A methionine lay at the heart of this site, on a helix of a bacterial HTH arsR-type domain-containing protein, with a tyrosine-rich strand nearby. The binder was a 64-residue minibinder.

Target: MEEKKKGTFRIKRETHTVSQQVKDNLKAYNKIKKQVIEAMGDEELTIPQIAAKLNMSQPDTLYYVMSLLKFGTVVAAGIDDMDEYYYYKLKK

Starting binder: GKKITFAELKKLFKNKPSAEFAEKFKKIGPEEFLEILYKEAEKLGLLDKLPEIMEKLINFLAAQ

Co-folded model of the target and the binder:
């Protein structure tokens, strides 16, 4: 049987790490939000087009676009009938 | 990672929203949100990464 390790120290460290990750994610979200607003203007863009404009990977772009969609910064404006991608535009 | 089905994605999402969290879906409903996420991930070839992406989304959105 082993004595209780420094579990309190581990809990504190893990809690700090999660909180920092949340702060970093908010910072990245706000940066992308600004870039999307600037890049889109009145245009309707797909995820690959947004990724190209922001020089960002497609997995990251999917994450951020879905975050923007959840908060209402962008809306789905339609889907390409060629079965490609949704188009997004800024919420007016 | 393993590919997730749409039904599995919906199950992951249903266990998260509170009433206040659901109000933040006023622009898009949760089923439409998940449908878009799944279809876009499928088209991008990212279904094997979708559980990780969804977990990131849930954690970020819950913290707001």
């Amino acid at each position: 049987m082993e004595e209780k390790k420094k579990g309190t120290f581990r809990i504190k460290r893990e809690t700090h790490t999660v909180s920092q990750q949340v702060k970093d994610n908010l910072k990245a979200y706000n940066k992308i939000k600004k870039q999307v607003i600037e890049a889109m203007g009145d245009e309707e863009l797909t995820i690959p087009q947004i990724a190209a404009k922001l020089n960002m990977s497609q997995p990251d772009t999917l994450y951020y676009v879905m975050s923007l969609l959840k908060f209402g910064t962008v809306v789905a404006a339609g889907i390409d009938d060629m079965d490609e991608y949704y188009y997004y535009k800024l919420k007016k | 990672g393993k590919k997730i089905t749409f039904a599995e994605l919906k199950k992951l999402f249903k266990n998260k929203p509170s009433a206040e969290f659901a109000e933040k879906f006023k622009k898009i409903g949760p089923e439409e949100f998940l449908e878009i996420l799944y279809k876009e991930a499928e088209k991008l070839g990212l279904l094997d990464k979708l559980p990780e992406i969804m977990e990131k989304l849930i954690n970020f959105l819950a913290a707001q």

Every structure and binding outcome here came from prediction, and nothing was measured.

Binder helix 3 ran from the target's M66 and K70 toward its Y86, while helix 4 lay along the target's Y63 and F71. Each variant was compared with the working design, meaning the best one up to that point. Mutations always refer to the binder.

## Variant 1: I36Y/K43R

I36Y/K43R was predicted to reduce binding. Y36 kept the isoleucine's contacts with target M66, L69 and Y86 and added a hydrogen bond to Y88, while R43 formed a salt bridge with target D83. However, binder E40 lost its hydrogen bond to the target's Y86 backbone, which may have outweighed those gains.

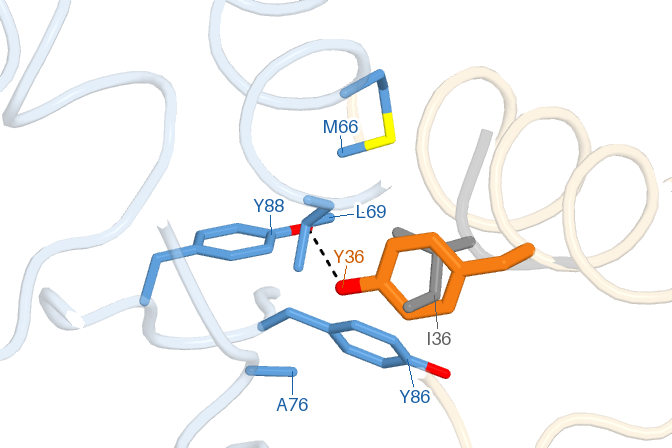
I36Y near target M66, L69, Y86 and Y88, with the old side chain gray, the new one orange and target residues blue. The close-ups each come from a single predicted structure, whose polar contacts are dashed; the discussion ignores those that don't recur across predictions.

## Variant 2: K27H/I36M/A41Y

K27H/I36M/A41Y probably left the binder holding far less tightly, and no reliable pose emerged. I36 had sat against target M66, L69 and Y86, A41 had only grazed target L62, and K27 had no lasting contact. Tyrosine may have been too big for position 41, but the mutations could not be separated.

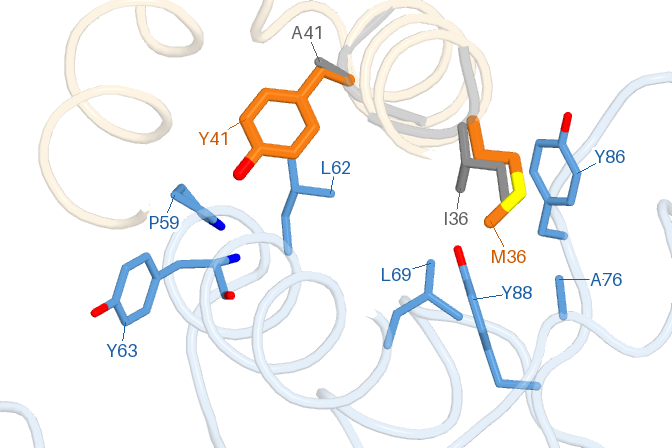
I36M and A41Y overlaid on the earlier pose, near target L62, L69 and Y86.

## Variant 3: E40Y

According to the prediction, E40Y made the binder much worse at holding the target, with no dependable placement. E40 had hydrogen-bonded to the target's Y86 backbone and to Y88. A compact carboxylate can accept hydrogen bonds from several directions, which a bulky phenol presumably could not match.

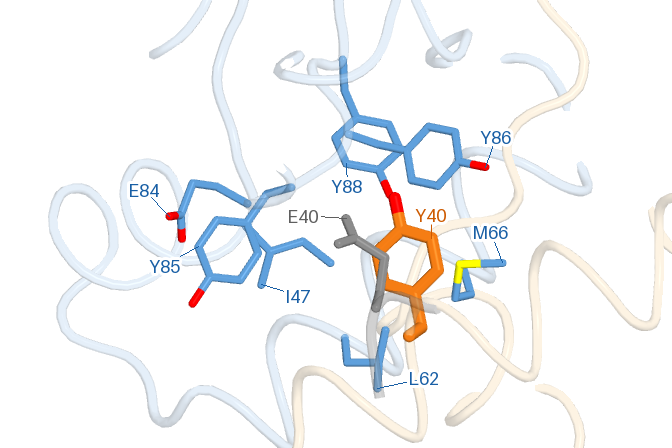
E40Y overlaid on the earlier pose, near target I47, Y86 and Y88.

## Variant 4: F33Y

F33Y had little effect on modelled binding, so F33 stayed. The ring still rested on target M66 and K70, now also touching L69 and hydrogen-bonding to the M66 backbone. Burying a hydroxyl costs it its water, which may have cancelled the gain.

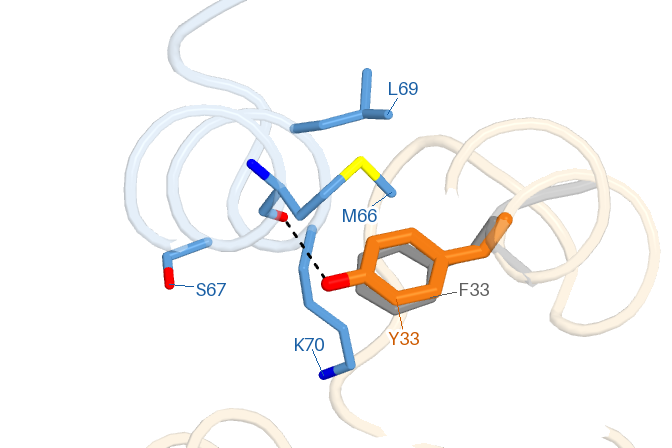
F33Y beside target M66, L69 and K70.

## Variant 5: K56V

With K56V, predicted binding was far worse than the working design's, and the pose became uncertain. The lysine had lain against target Y63. Valine is short and a poor helix former, so it may have lost that reach or unsettled helix 4.

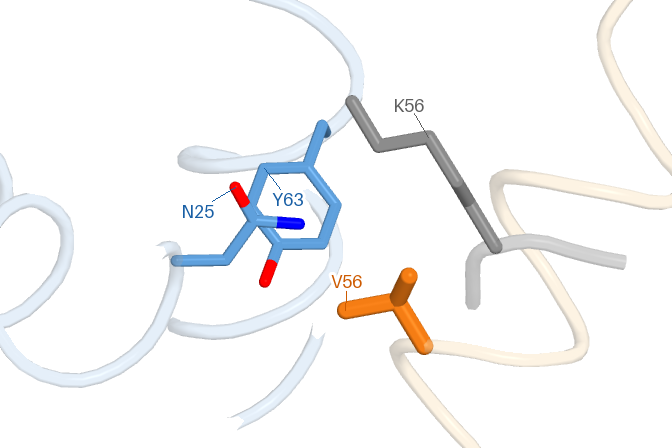
K56V near target N25 and Y63.

## Variant 6: L61F

For L61F, binding probably improved, and this became the working design. Leucine had touched target K70 and F71, and phenylalanine kept both while reaching S67. The broader ring likely covered more of this patch, where a lysine's hydrocarbon stem and an aromatic ring offer nonpolar surface.

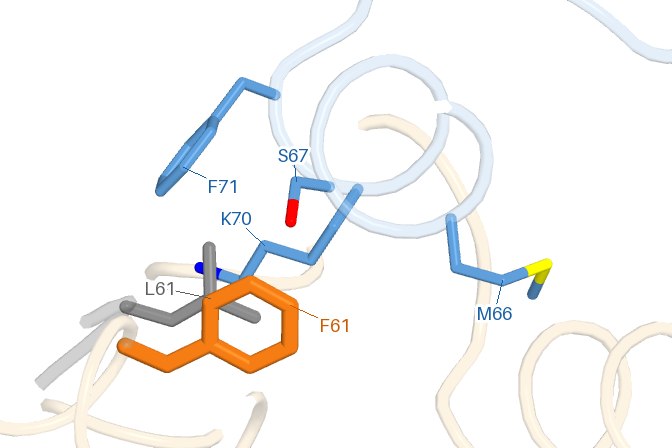
L61F beside target S67, K70 and F71.

## Variant 7: I53E

I53E sharply reduced predicted binding, leaving no trustworthy pose. I53 had nestled against target P59 and Y63. Glutamate put a charge on that nonpolar surface, close to the target's acidic D60, and either feature could explain the loss.

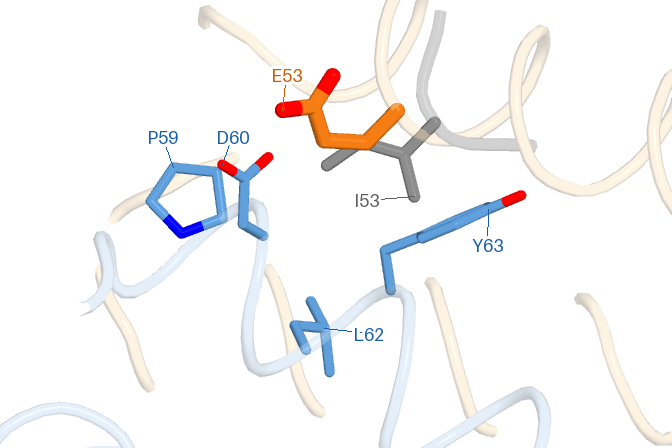
I53E near target P59, D60 and Y63.

## Variant 8: F25V/A41L/L46W

F25V/A41L/L46W likely loosened binding greatly, and the binder could not be placed with confidence. F25 had contacted target K70, L46 had covered target P59, and A41 had brushed target L62. Enlarging positions 41 and 46 may have crowded the interface, though shrinking F25 could also have hurt.

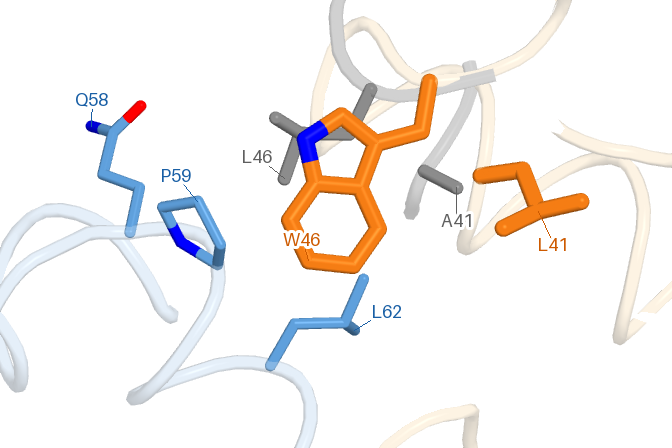
L46W and A41L overlaid on the earlier pose, near target Q58, P59 and L62.

## Variant 9: K43W

In the model, K43W made the binder far worse at holding on. Lysine had hydrogen-bonded to the target's D83 backbone and leaned on E84 and Y85, whereas tryptophan found no stable contact. The pose moved, and binder E40 lost its bond to target Y88. This acidic stretch seemed to suit a flexible, basic donor.

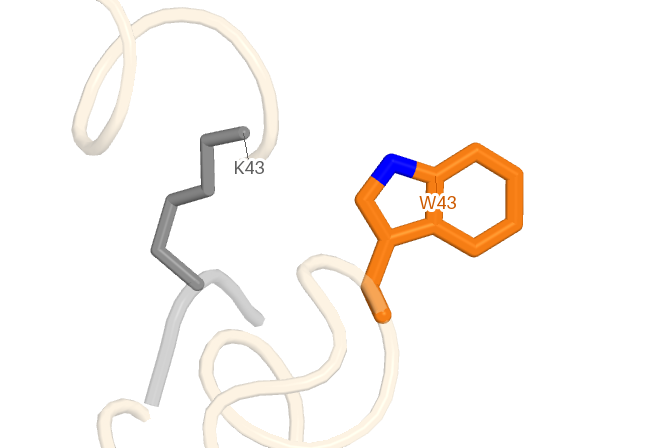
K43W with the old binder laid onto the new pose and no target residue near enough to draw.

## Variant 10: E35Y/F61E

The computed effect of E35Y/F61E was weaker binding. E61 formed a salt bridge with target K70 but gave up S67, and binder F60 lost target F71. Y35 merely skimmed target Y86. An exposed salt bridge was perhaps a poor trade for aromatic packing.

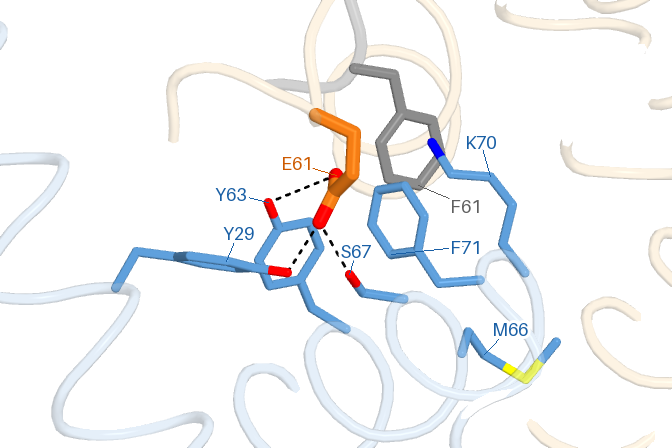
F61E beside target S67, K70 and F71.

## Variant 11: F33I/K56L

After F33I/K56L, expected binding fell below the working design's. I33 touched target L69 and K70 but no longer M66, while L56 still met target Y63. Losing the ring on M66 or the positive charge at 56 could each have contributed.

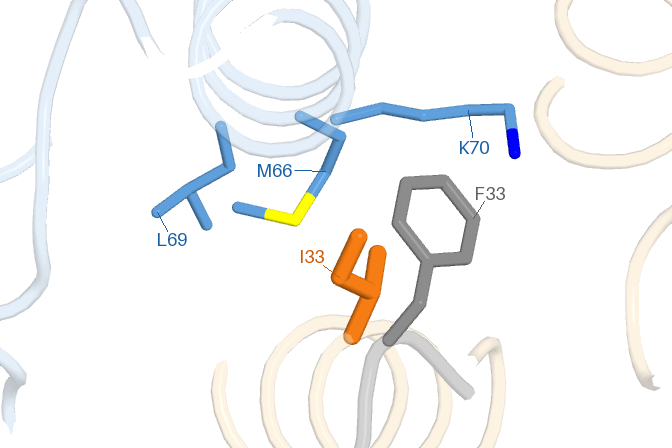
F33I near target M66, L69 and K70.

## Variant 12: F61M/Q64K

For F61M/Q64K, binding probably deteriorated. M61 retained only target K70, letting go of S67 and F71, while K64 kept the glutamine's contact with target F71 and added L26. That fitted a preference for a ring at 61, although the lysine's part was unresolved.

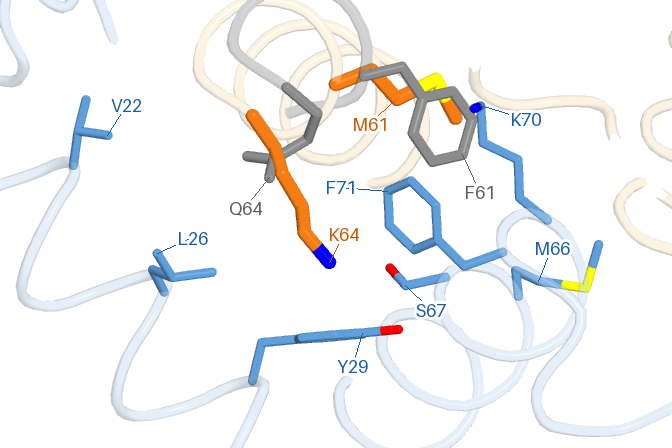
F61M and Q64K near target L26, S67, K70 and F71.

## Variant 13: K39H/K43R

K39H/K43R improved predicted binding, and both mutations were carried forward. H39 stayed against target Y86 and added a hydrogen bond to the E84 backbone. R43 kept the bond to the target's D83 backbone and gained a backbone hydrogen bond with Y85. Exposed backbone offers good partners for such polar groups. K43R had also been in the weaker first variant, so its own contribution remained unclear.

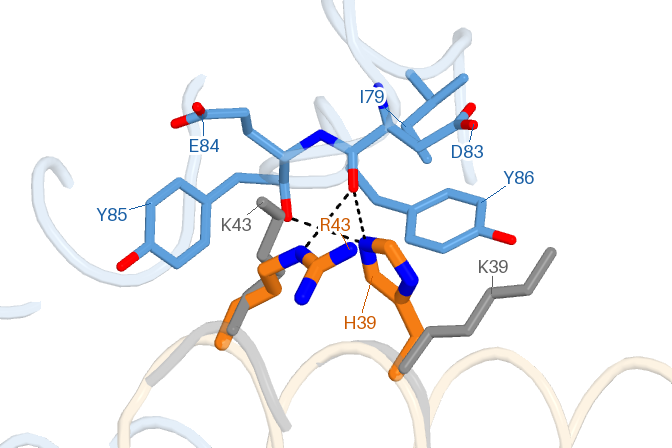
K43R and K39H beside target D83, E84, Y85 and Y86.

## Variant 14: F13Y/K56R/F60L

F13Y/K56R/F60L probably tightened binding, and it became the working design. Position 13, previously out of contact, now hydrogen-bonded to target K70. R56 stayed on target Y63 and formed a salt bridge with D60, pairing a long stem with a complementary charge. L60 kept target Y29 and F71 but exchanged N25 and L26 for Y63. No single mutation could be credited.

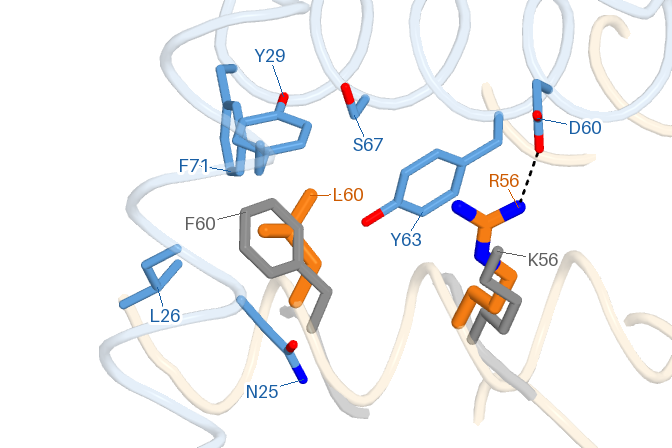
F60L and K56R near target Y29, D60, Y63 and F71.

## Variant 15: K2P/A7E

By the prediction, K2P/A7E left the binder about as good at holding the target, and it was not adopted. Neither position made a lasting contact before or after, which probably explained the indifference.

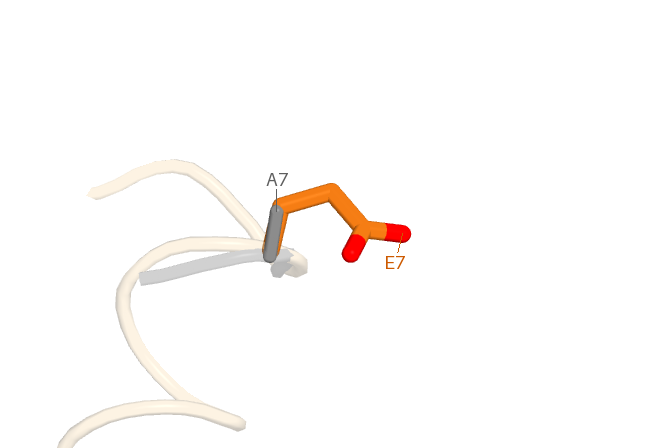
A7E, with no target residue near enough to draw.

## Variant 16: K27A

K27A lowered modelled binding. Lysine had only glancing contact with target K70 and F71, and alanine was similarly marginal, also grazing L69 and G72. The contacts did not explain the decline.

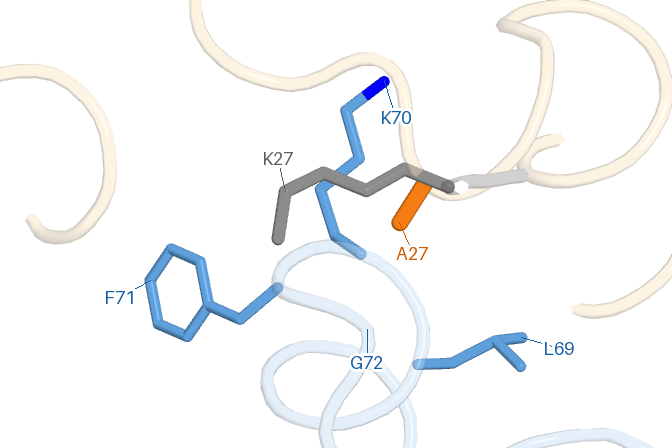
K27A near target L69, K70, F71 and G72.

## Variant 17: P30D

Predicted binding after P30D was worse than the working design's. Proline had made no steady contact, while aspartate gained a salt bridge with target K70, and binder F21 and F25 picked up target F71. Those gains did not account for the result, though proline may have helped shape the start of helix 3.

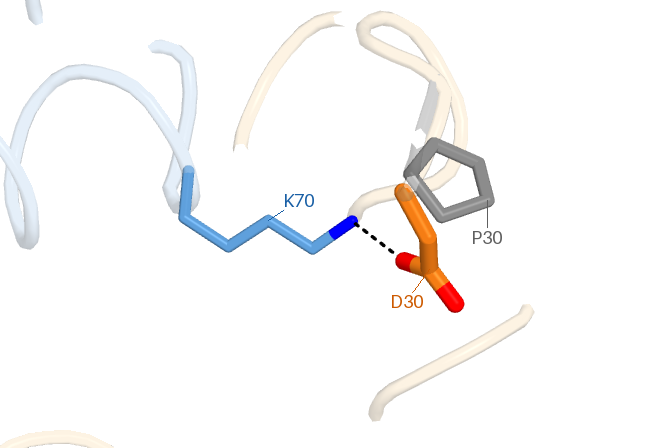
P30D beside target K70.

## Variant 18: I36V/L37V/E40R

For I36V/L37V/E40R, binding probably deteriorated badly, with no credible pose. The valines shortened side chains that had covered target L62, M66, L69 and Y86. Arginine replaced the acceptor that had bonded to target Y86 and Y88 with a donor. The result agreed with E40Y, but any of the three could have contributed.

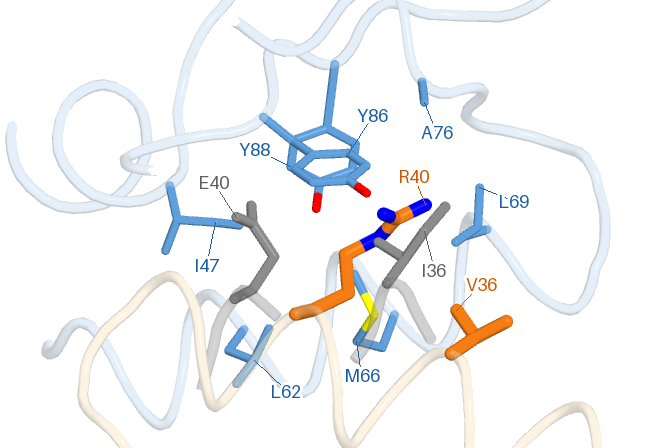
E40R and I36V overlaid on the earlier pose, near target M66, L69, Y86 and Y88.

## The resulting design

The best design overall was variant 14, carrying F13Y/K39H/K43R/K56R/F60L/L61F. It had a confidently modelled interface and was predicted to bind far better than the starting binder.

Final binder: GKKITFAELKKLYKNKPSAEFAEKFKKIGPEEFLEILYHEAERLGLLDKLPEIMERLINLFAAQ

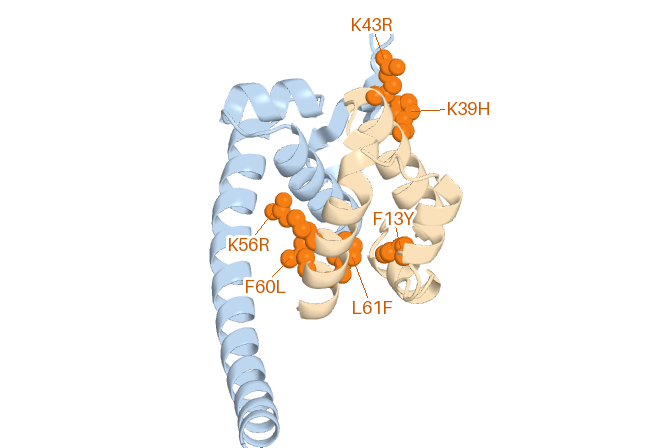
The final complex, with the target pale blue, the binder pale orange and side chains that differ from the start shown as orange spheres.

## What the predictions favored

The predictions favored a nonpolar core, with binder F33, I36 and L37 around target M66, L44 against target I47 and L62, and I53 and L57 on target Y63. Position 33 also tolerated tyrosine. At 61, phenylalanine against target S67, K70 and F71 was the only mutation to improve predicted binding on its own.

Along the target's D83 to Y88 stretch, they favored glutamate at 40 and a long basic residue at 43, with H39/R43 succeeding as a pair. Position 56 did best with a long, positive side chain across target Y63 and near D60. Its arginine arrived together with Y13 and L60.

They argued against bulky aromatics at 40 or 43, glutamate at 53, valine at 56, and the K27A and P30D mutations. Larger residues at 41 and glutamate or methionine at 61 also fared poorly, though only in combinations. Neither new salt bridge to target K70 came with better predicted binding, so keeping the packing and backbone hydrogen bonds looked safer than adding acidic partners there.